Antibody Fv variants against a bacterial VOC domain-containing protein

The target is a bacterial VOC domain-containing protein: MVKTIQYRFHHIGIPTTVKREGERYSSTFKMYTSGGEESPYRIQYHRFEEDCPLHPLIKTKTHVAFQVDDLQAAIAGQEIILGPYEPFNGFKVAMIIDSDSPIELIETTLSEEEIWYKHHNNSVIYPEDGLT

The starting Fv, with VH and VL each numbered sequentially, is: VH: EVQLVQSGAEVKKPGSSVKVSCKASGGSFRTSTISWVRQAPGQGLEWMGGIYILFGEINYAQKFQGRVTITADESTSTAYMELSSLRSEDTAVYYCARSQSADWGMEIWGQGTLVTVSS VL: NFMLTQPHSVSESPGKTVTISCTRSSGNIGNYYVYWYQQRPGSAPTTVIYRNDKRPSGVPDRFSGSIDSSSNSASLTISGLKTEDEADYYCQSFDYKRQESVFGGGTKLTVL

Computed backbone of the complex, before any changes:
């Protein structure tokens, strides 16, 4: 019997070449991120440096992110192009391909405030956040 | 200036193990992938496995599963590959290769380490 | 599983242009990066093309890489061929489903 996985919308990530106000740089991925917390629609924008190490589909296509209760179950048998990893404590992520579309899958116990509005210890994406 | 420097050549008896080191300099070791590739005399390149240090993600080629162990030490910026239960057909040059990319490509290569397995 | 298929050998005269193909057996090659490696006899491989079409510092601009989605192939093109270009050339891509790196079988380039 196969358990049905529930996919709950989390955000959309849109590649951009335009510098945006309030963007934050990740030295780990050599990319800038803006939006998300300022939008009722949870739209993030990503601007990539040329030497960004991420998969080409991540850098060129809009991705949809879903929260799942069990990340390992959700990625089983999938073509995994990033992770699984924890960008910051309590927030597990992987990215997969579904028919040439990048999909982000998130398993987290964090609240919206903890995800969007606080600095995070042991942040992979933002190493400077670990200064506490 | 990124460089990879491997440990020296080794002569081993069948049934023993060999551990090859690969010391990285330059760039960020933590965000690197390190692959291990071997080449038997007169043969093509054969991927053995690799490590993406940031995630602690280790992948082994199915052919070597159970015989190969790949590790890394961030404090010394050194990756290691250990091959056990050596046989004469394991005689090869062993290369490490480094990428700063999640795509597991090889951007910089080590000089190679000859491992000779003879009775 | 996919394979990368290269011609076993190619040859061409100095000053001419040669193209070495690398055909992916399944999956859309445009969704992945292809790398090209040069190996001269007795030497370690060196990277001549990374991420499909980019040259590392020190690689001459007569080396170029390209992707053709319609034939599902990558190509390494060497123009202005020189005798020092005589080497084995390997393409490579990563299989994200199996989490393994895949090499082509290699192409011996002879410069006559």
């Amino acid at each position: 019997m196969v358990k049905t996985i529930q996919y709950r919308f989390h955000h959309i990530g849109i590649p951009t070449t335009v510098k945006r106000e309030g963007e934050r740089y990740s030295s780990t991925f050599k990319m800038y991120t803006s939006g998300g917390e300022e939008s009722p629609y949870r739209i993030q924008y990503h601007r990539f440096e040329e030497d960004c190490p991420l998969h080409p589909l991540i850098k060129t296509k809009t991705h949809v992110a879903f929260q799942v209760d069990d990340l390992q179950a959700a990625i089983a048998g999938q073509e995994i192009i990033l992770g699984p990893y924890e960008p910051f404590n309590g927030f597990k992520v992987a990215m997969i391909i579904d028919s040439d579309s990048p999909i982000e899958l998130i398993e987290t116990t964090l609240s919206e405030e903890e995800i969007w509005y606080k600095h995070h210890n042991n942040s992979v994406i933002y190493p400077e956040d670990g200064l506490t | 200036e990124v460089q990879l420097v491997q440990s020296g050549a080794e002569v081993k008896k069948p049934g023993s193990s060999v551990k090859v080191s690969c010391k990285a300099s330059g760039g960020s070791f933590r965000t690197s992938t390190i692959s291990w590739v071997r080449q038997a005399p007169g043969q093509g390149l054969e991927w053995m496995g690799g490590i993406y240090i940031l995630f602690g993600e280790i992948n082994y080629a199915q052919k070597f599963q159970g015989r190969v162990t790949i590790t890394a030490d961030e404090s010394t910026s050194t990756a290691y590959m250990e091959l056990s239960s050596l046989r004469s057909e394991d005689t090869a040059v062993y290369y490490c290769a480094r990428s700063q990319s999640a795509d597991w490509g090889m951007e910089i290569w080590g000089q190679g380490t000859l491992v000779t397995v003879s009775s | 599983n996919f394979m990368l298929t290269q011609p076993h050998s190619v040859s061409e005269s100095p000053g001419k242009t040669v193209t070495i193909s690398c055909t992916r057996s399944s999956g859309n090659i445009g969704n992945y990066y292809v790398y090209w490696y040069q190996q001269r006899p007795g030497s370690a491989p060196t990277t001549v093309i990374y991420r499909n079409d980019k040259r590392p510092s020190g690689v001459p601009d007569r080396f170029s890489g390209s992707i053709d989605s319609s034939s599902n192939s990558a190509s390494l093109t060497i123009s202005g061929l020189k005798t020092e270009d005589e080497a084995d050339y390997y393409c490579q891509s990563f299989d994200y489903k199996r989490q393994e790196s895949v090499f082509g079988g290699g192409t011996k380039l002879t410069v006559l």

Every structure and outcome here is a computed prediction, and none comes from a binding experiment.

What happens if we change VH leucine 54 to isoleucine and VH glutamine 100 to valine, when the leucine rests on target Val124 and the glutamine grazes target Pro53? The candidate ranks lower than the start. It has no reliable predicted pose, so contacts cannot tell us which replacement is responsible.

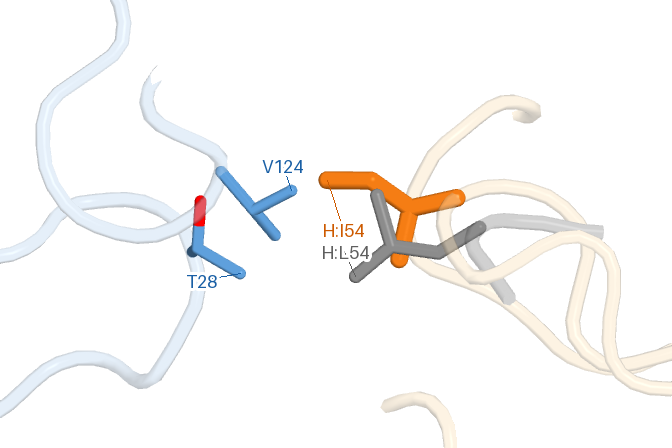
VH leucine 54 to isoleucine near target Thr28 and Val124, with the old side chain gray, the new one orange and target residues blue. Dashes in these pictures mark polar contacts in a single prediction; the text follows the consensus of the predictions, so the two can differ.

VL Tyr32 lies against target Glu79 and hydrogen-bonds to it, while VL Arg51 bonds to the backbone of target Cys52, near the like charge of Lys59. How do tyrosine 32 to glutamine and arginine 51 to threonine fare? Computed binding goes down sharply from the start, and the Fv cannot be placed with confidence. Losing those bonds may cost more than easing the repulsion saves.

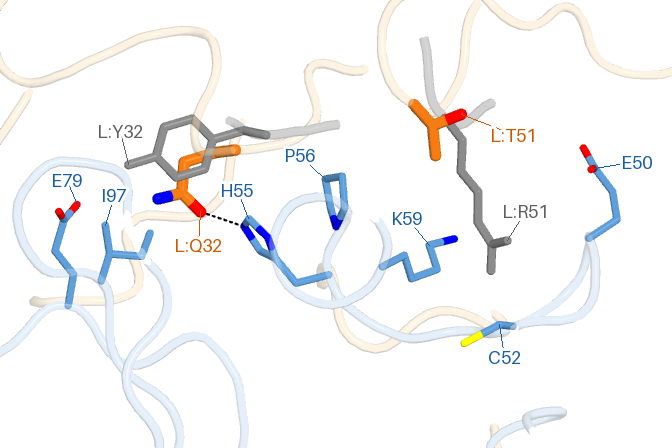
VL tyrosine 32 to glutamine and arginine 51 to threonine, with target Cys52, Lys59 and Glu79.

VH Phe55 covers target Leu82, Gly83 and Tyr85, and VL Tyr96 sits against target His55, Glu79, Ile80 and Ile81. What follows from changing phenylalanine 55 to leucine and tyrosine 96 to leucine? This candidate is far inferior to the start by the score. No dependable pose emerges, but leucine plausibly lacks the broad, flat surface needed at one or both sites.

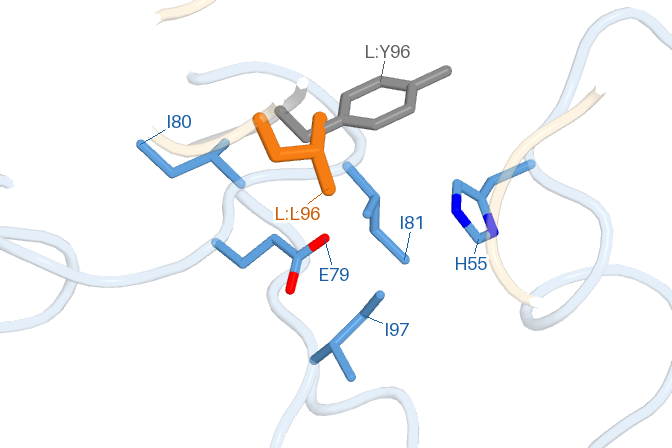
VL tyrosine 96 to leucine, overlaid on the earlier pose, beside target His55, Glu79, Ile80 and Ile81.

What about VL arginine 51 to valine, at the bond to target Cys52, with VL tyrosine 96 to arginine, on the patch around target Ile81? The pair ranks far below the start, with its placement uncertain. Valine cannot make a side-chain hydrogen bond, and arginine may suit the partly nonpolar patch poorly despite nearby target Glu79.

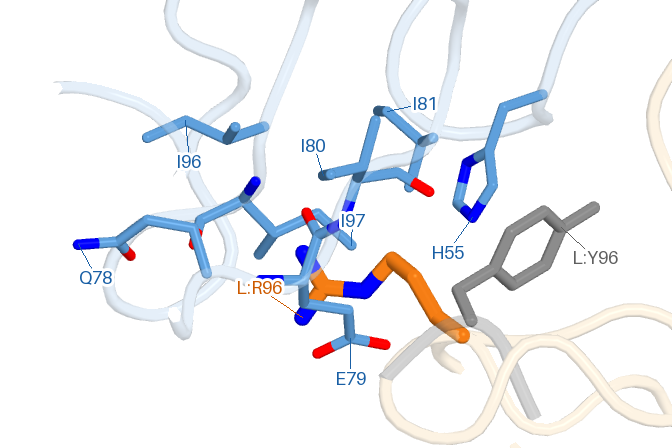
VL tyrosine 96 to arginine, overlaid on the earlier pose, near target His55, Glu79 and Ile81.

VL Asn31 touches target Leu57 and hydrogen-bonds to target Asp100 and, through its own backbone, His55. Where does VL asparagine 31 to tyrosine lead, alongside VH phenylalanine 55 to valine over target Leu82 and Tyr85? Relative to the start, the change is computed to be strongly unfavorable. Without a trustworthy pose, we can only suspect that tyrosine is too bulky or valine too small.

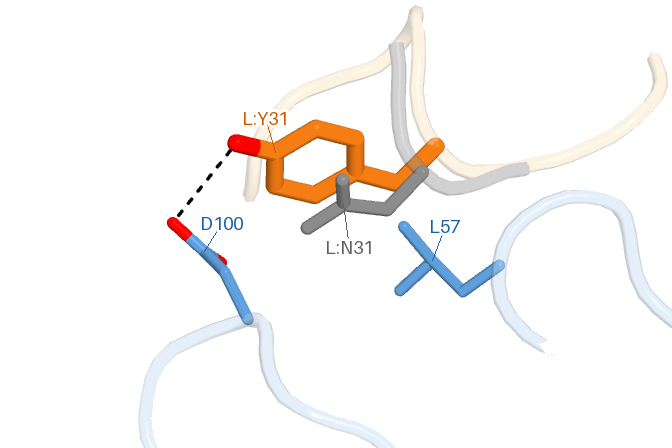
VL asparagine 31 to tyrosine, with target Leu57 and Asp100.

VH Ser101 leans on target Pro53 and hydrogen-bonds to its backbone. What does serine 101 to valine do on its own? Computed binding goes up greatly over the start, making this the best design so far. The valine settles against target Thr28 and Phe29, while VH Gln100 bonds to target Lys30 and joins VH Asp103 against target Pro53. VL Arg51 loses both its bond to target Cys52 and its closeness to Lys59. A nonpolar side chain probably suits the aromatic surface of target Phe29, and the shifts around it may contribute.

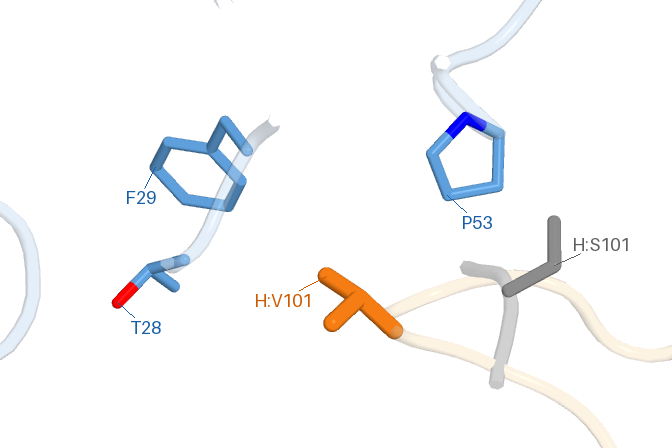
VH serine 101 to valine, with the old binder overlaid on the new pose, near target Thr28, Phe29 and Pro53.

With that valine carried forward, VL Tyr33 contacts target Leu54 and Pro56 and hydrogen-bonds to the Leu54 backbone and Lys59. VL Arg51 now forms a salt bridge with target Asp51 and rests on Pro53. What if we change tyrosine 33 to arginine and arginine 51 to aspartate? The candidate ranks far lower than the best design so far. VL Arg33 bonds to the target backbone from Cys52 to Leu54 but sits near positive Lys59, and VL Asp51 finds no stable partner. The VH contacts with target Phe29 and Lys30 also disappear. Mismatched charges may outweigh the new hydrogen bonds.

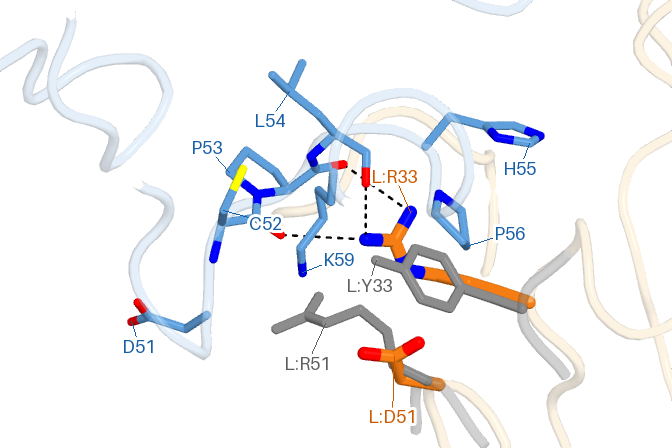
VL tyrosine 33 to arginine and arginine 51 to aspartate, with target Asp51 through Pro56 and Lys59.

VH Tyr52 only brushes target Phe29, and VH Asp103 lies against target Pro53. How does the design respond to tyrosine 52 to asparagine with aspartate 103 to phenylalanine? By the score, it is much inferior to the best design so far. The pose is unresolved, so crowding by the new ring is only a guess.

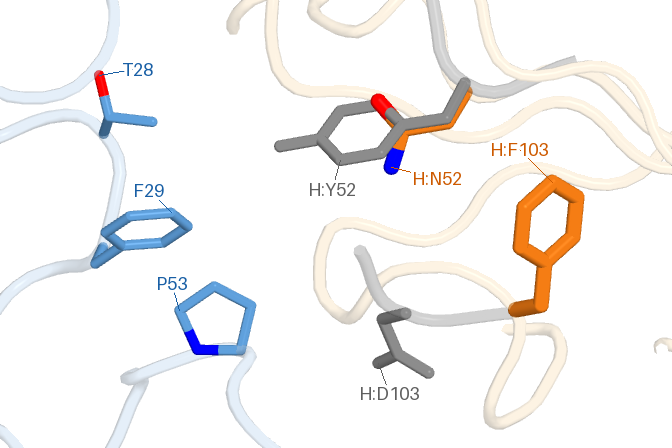
VH aspartate 103 to phenylalanine and tyrosine 52 to asparagine, near target Thr28, Phe29 and Pro53.

What should we expect from VH glutamate 57 to glutamine and VL lysine 97 to tyrosine, when the glutamate skims target Gly83 and the lysine lies along target Glu79? The candidate ranks higher and becomes the best design so far, with both replacements carried forward. VH Gln57 still hardly reaches target Gly83, while VL Tyr97 spans target Gln78 and Glu79. Either the wider contact or the removal of a charge could help, and this pair cannot separate them.

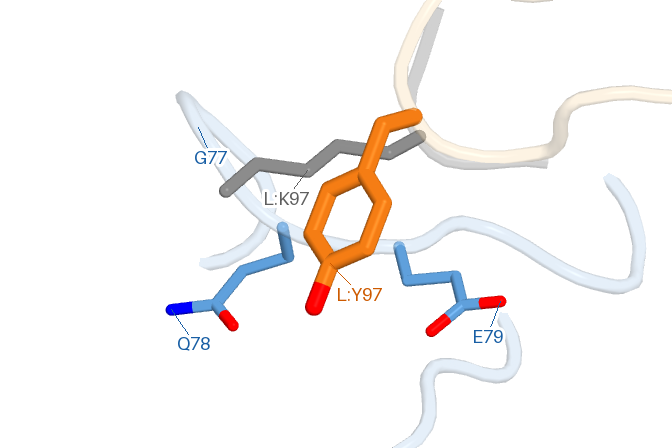
VL lysine 97 to tyrosine, beside target Gly77, Gln78 and Glu79.

VL Asn31 still bonds to target His55 and Asp100, and VL Tyr96 now adds a backbone bond with target Ile80 to its ring contacts. What comes of asparagine 31 to valine with tyrosine 96 to tryptophan? Computed binding falls far below that of the best design so far, and no convincing pose is found. A lost polar contact, an oversized ring or both may be responsible.

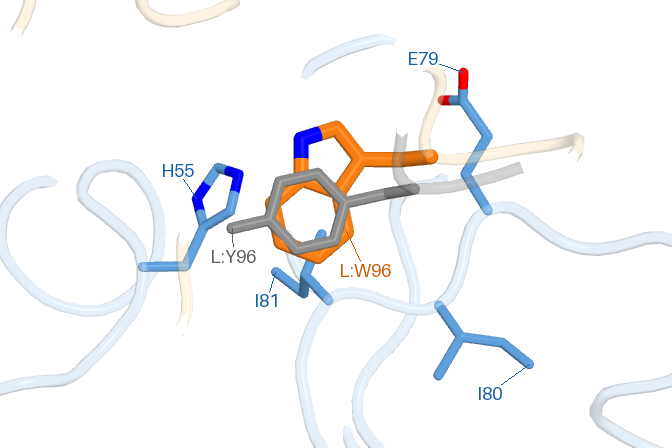
VL tyrosine 96 to tryptophan, with target His55, Glu79, Ile80 and Ile81.

VL Gly30 is just within reach of target Pro56, and VL Tyr32 hydrogen-bonds to target Glu79. Where do glycine 30 to lysine and tyrosine 32 to phenylalanine leave us? The candidate ranks about level with the best design so far and is not kept. The lysine only grazes target Pro56, and the phenylalanine lightly meets target His55, Pro56 and Glu79. The hydroxyl's bond therefore seems dispensable, unless the lysine offsets its loss.

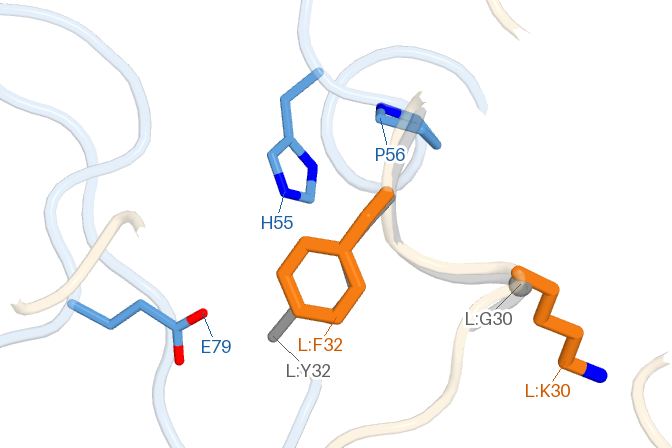
VL tyrosine 32 to phenylalanine and glycine 30 to lysine, near target His55, Pro56 and Glu79.

VL Lys54 forms a salt bridge with target Glu50. What is the effect of lysine 54 to arginine, together with VL tyrosine 96 to threonine on the patch around target His55 and Ile81? Against the best design so far, the pair is computed to be highly unfavorable. The arginine bridges to both target Glu50 and Asp51, and the threonine bonds to target Glu79, but its contacts no longer include His55 or Ile81. The added polar links apparently cannot make up for the ring.

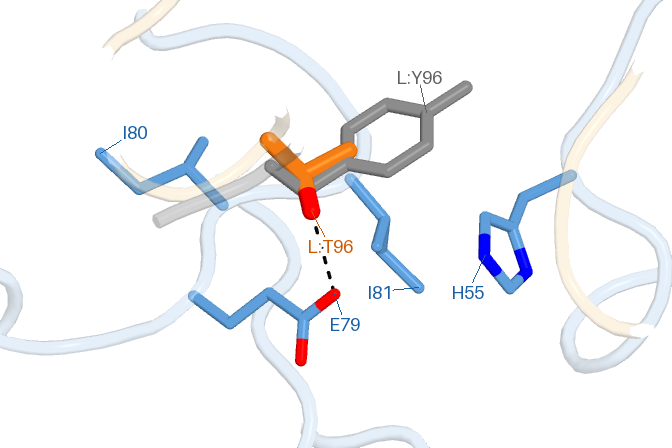
VL tyrosine 96 to threonine, beside target His55, Glu79, Ile80 and Ile81.

And VL tyrosine 96 to phenylalanine alone, which takes only the hydroxyl from the ring lying on target His55, Glu79, Ile80 and Ile81? It ranks far below the best design so far. Phenylalanine keeps the same partners and the backbone bond, so local contacts do not explain the drop. Elsewhere, VH Val101 leaves target Phe29 and VL Tyr33 loses its bond to target Leu54, which may reflect a shift in how the Fv sits.

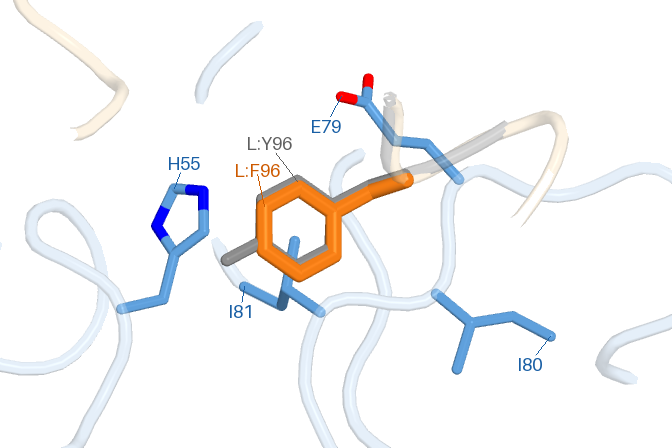
VL tyrosine 96 to phenylalanine, with target His55, Glu79, Ile80 and Ile81.

VL Arg51 holds target Asp51 by a salt bridge and a bond to its backbone, and also touches Pro53. How does arginine 51 to asparagine compare? Computed binding goes down steeply from the best design so far, leaving no reliable pose. The shorter, neutral side chain probably lacks the reach and charge that this acidic loop favors.

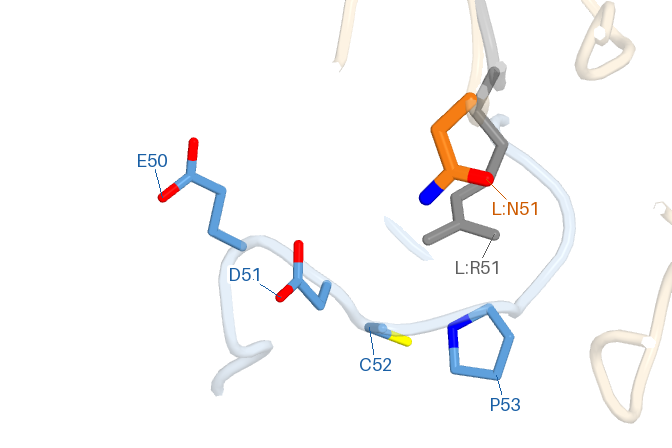
VL arginine 51 to asparagine, near target Glu50, Asp51, Cys52 and Pro53.

What does VL asparagine 31 to valine do by itself, given the asparagine's bonds to target His55 and Asp100 and its contact with Leu57? The score makes it far inferior to the best design so far. Valine scarcely meets target Leu57, Ile97 and Asp100, and both bonds are gone. VL Tyr97 also parts from target Gln78 and Glu79, and VH Val101 from target Phe29, suggesting that the asparagine helps position the wider interface.

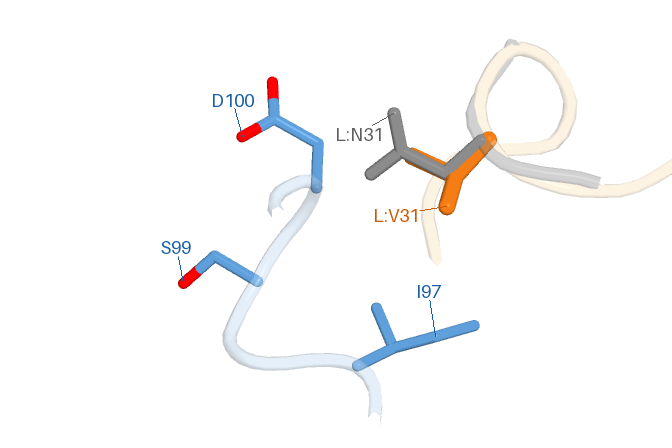
VL asparagine 31 to valine, with the old binder overlaid on the new pose, near target Ile97, Ser99 and Asp100.

VH Tyr52 has only a glancing contact with target Phe29, while VL Tyr97 covers target Gln78 and Glu79. What results from tyrosine 52 to aspartate with tyrosine 97 to lysine, the starting residue there? The candidate is superior by the score and becomes the best design so far. The aspartate makes no lasting target contact, the lysine keeps only target Glu79, and VL Lys54 now also rests against target Glu50. These contacts do not clearly explain the gain, and neither replacement can be credited alone.

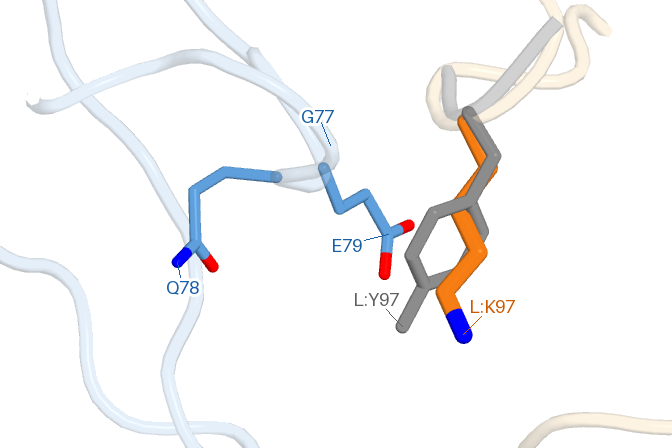
VL lysine replacing tyrosine 97, beside target Gly77, Gln78 and Glu79.

That candidate is the best overall and ranks far above the start. It carries VH tyrosine 52 to aspartate, VH glutamate 57 to glutamine and VH serine 101 to valine, with VL as it began.

Its sequence is: VH: EVQLVQSGAEVKKPGSSVKVSCKASGGSFRTSTISWVRQAPGQGLEWMGGIDILFGQINYAQKFQGRVTITADESTSTAYMELSSLRSEDTAVYYCARSQVADWGMEIWGQGTLVTVSS VL: NFMLTQPHSVSESPGKTVTISCTRSSGNIGNYYVYWYQQRPGSAPTTVIYRNDKRPSGVPDRFSGSIDSSSNSASLTISGLKTEDEADYYCQSFDYKRQESVFGGGTKLTVL

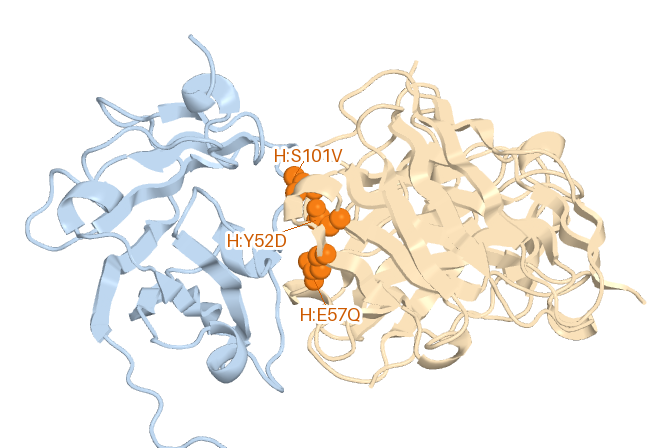
The whole final complex, with the target pale blue, the binder pale orange and side chains that differ from the start as orange spheres.

So what does this target want from a binder? The predictions favor a small nonpolar side chain, valine, at VH 101 against target Thr28 and Phe29, with VH Gln100 bonding to target Lys30. They favor tyrosine at VL 96, on target His55 and Glu79 through Ile81, where even phenylalanine falls well short. They also favor a long, positive arginine at VL 51 for target Asp51, and a compact, polar asparagine at VL 31 beside target His55 and Leu57.

Paired replacements give less certain support to an aromatic ring at VH 55, over target Leu82, Gly83 and Tyr85, and to tyrosine at VL 33, bonding to target Lys59. VL Lys54 supplies a modelled salt bridge to target Glu50, while VH 52 and 57 and VL 30, 32 and 97 appear to leave room for variation. The predictions argue against shrinking the central rings, removing the charge at VL 51 or making VL 31 nonpolar, and probably against placing a positive charge beside target Lys59, even when it brings new hydrogen bonds.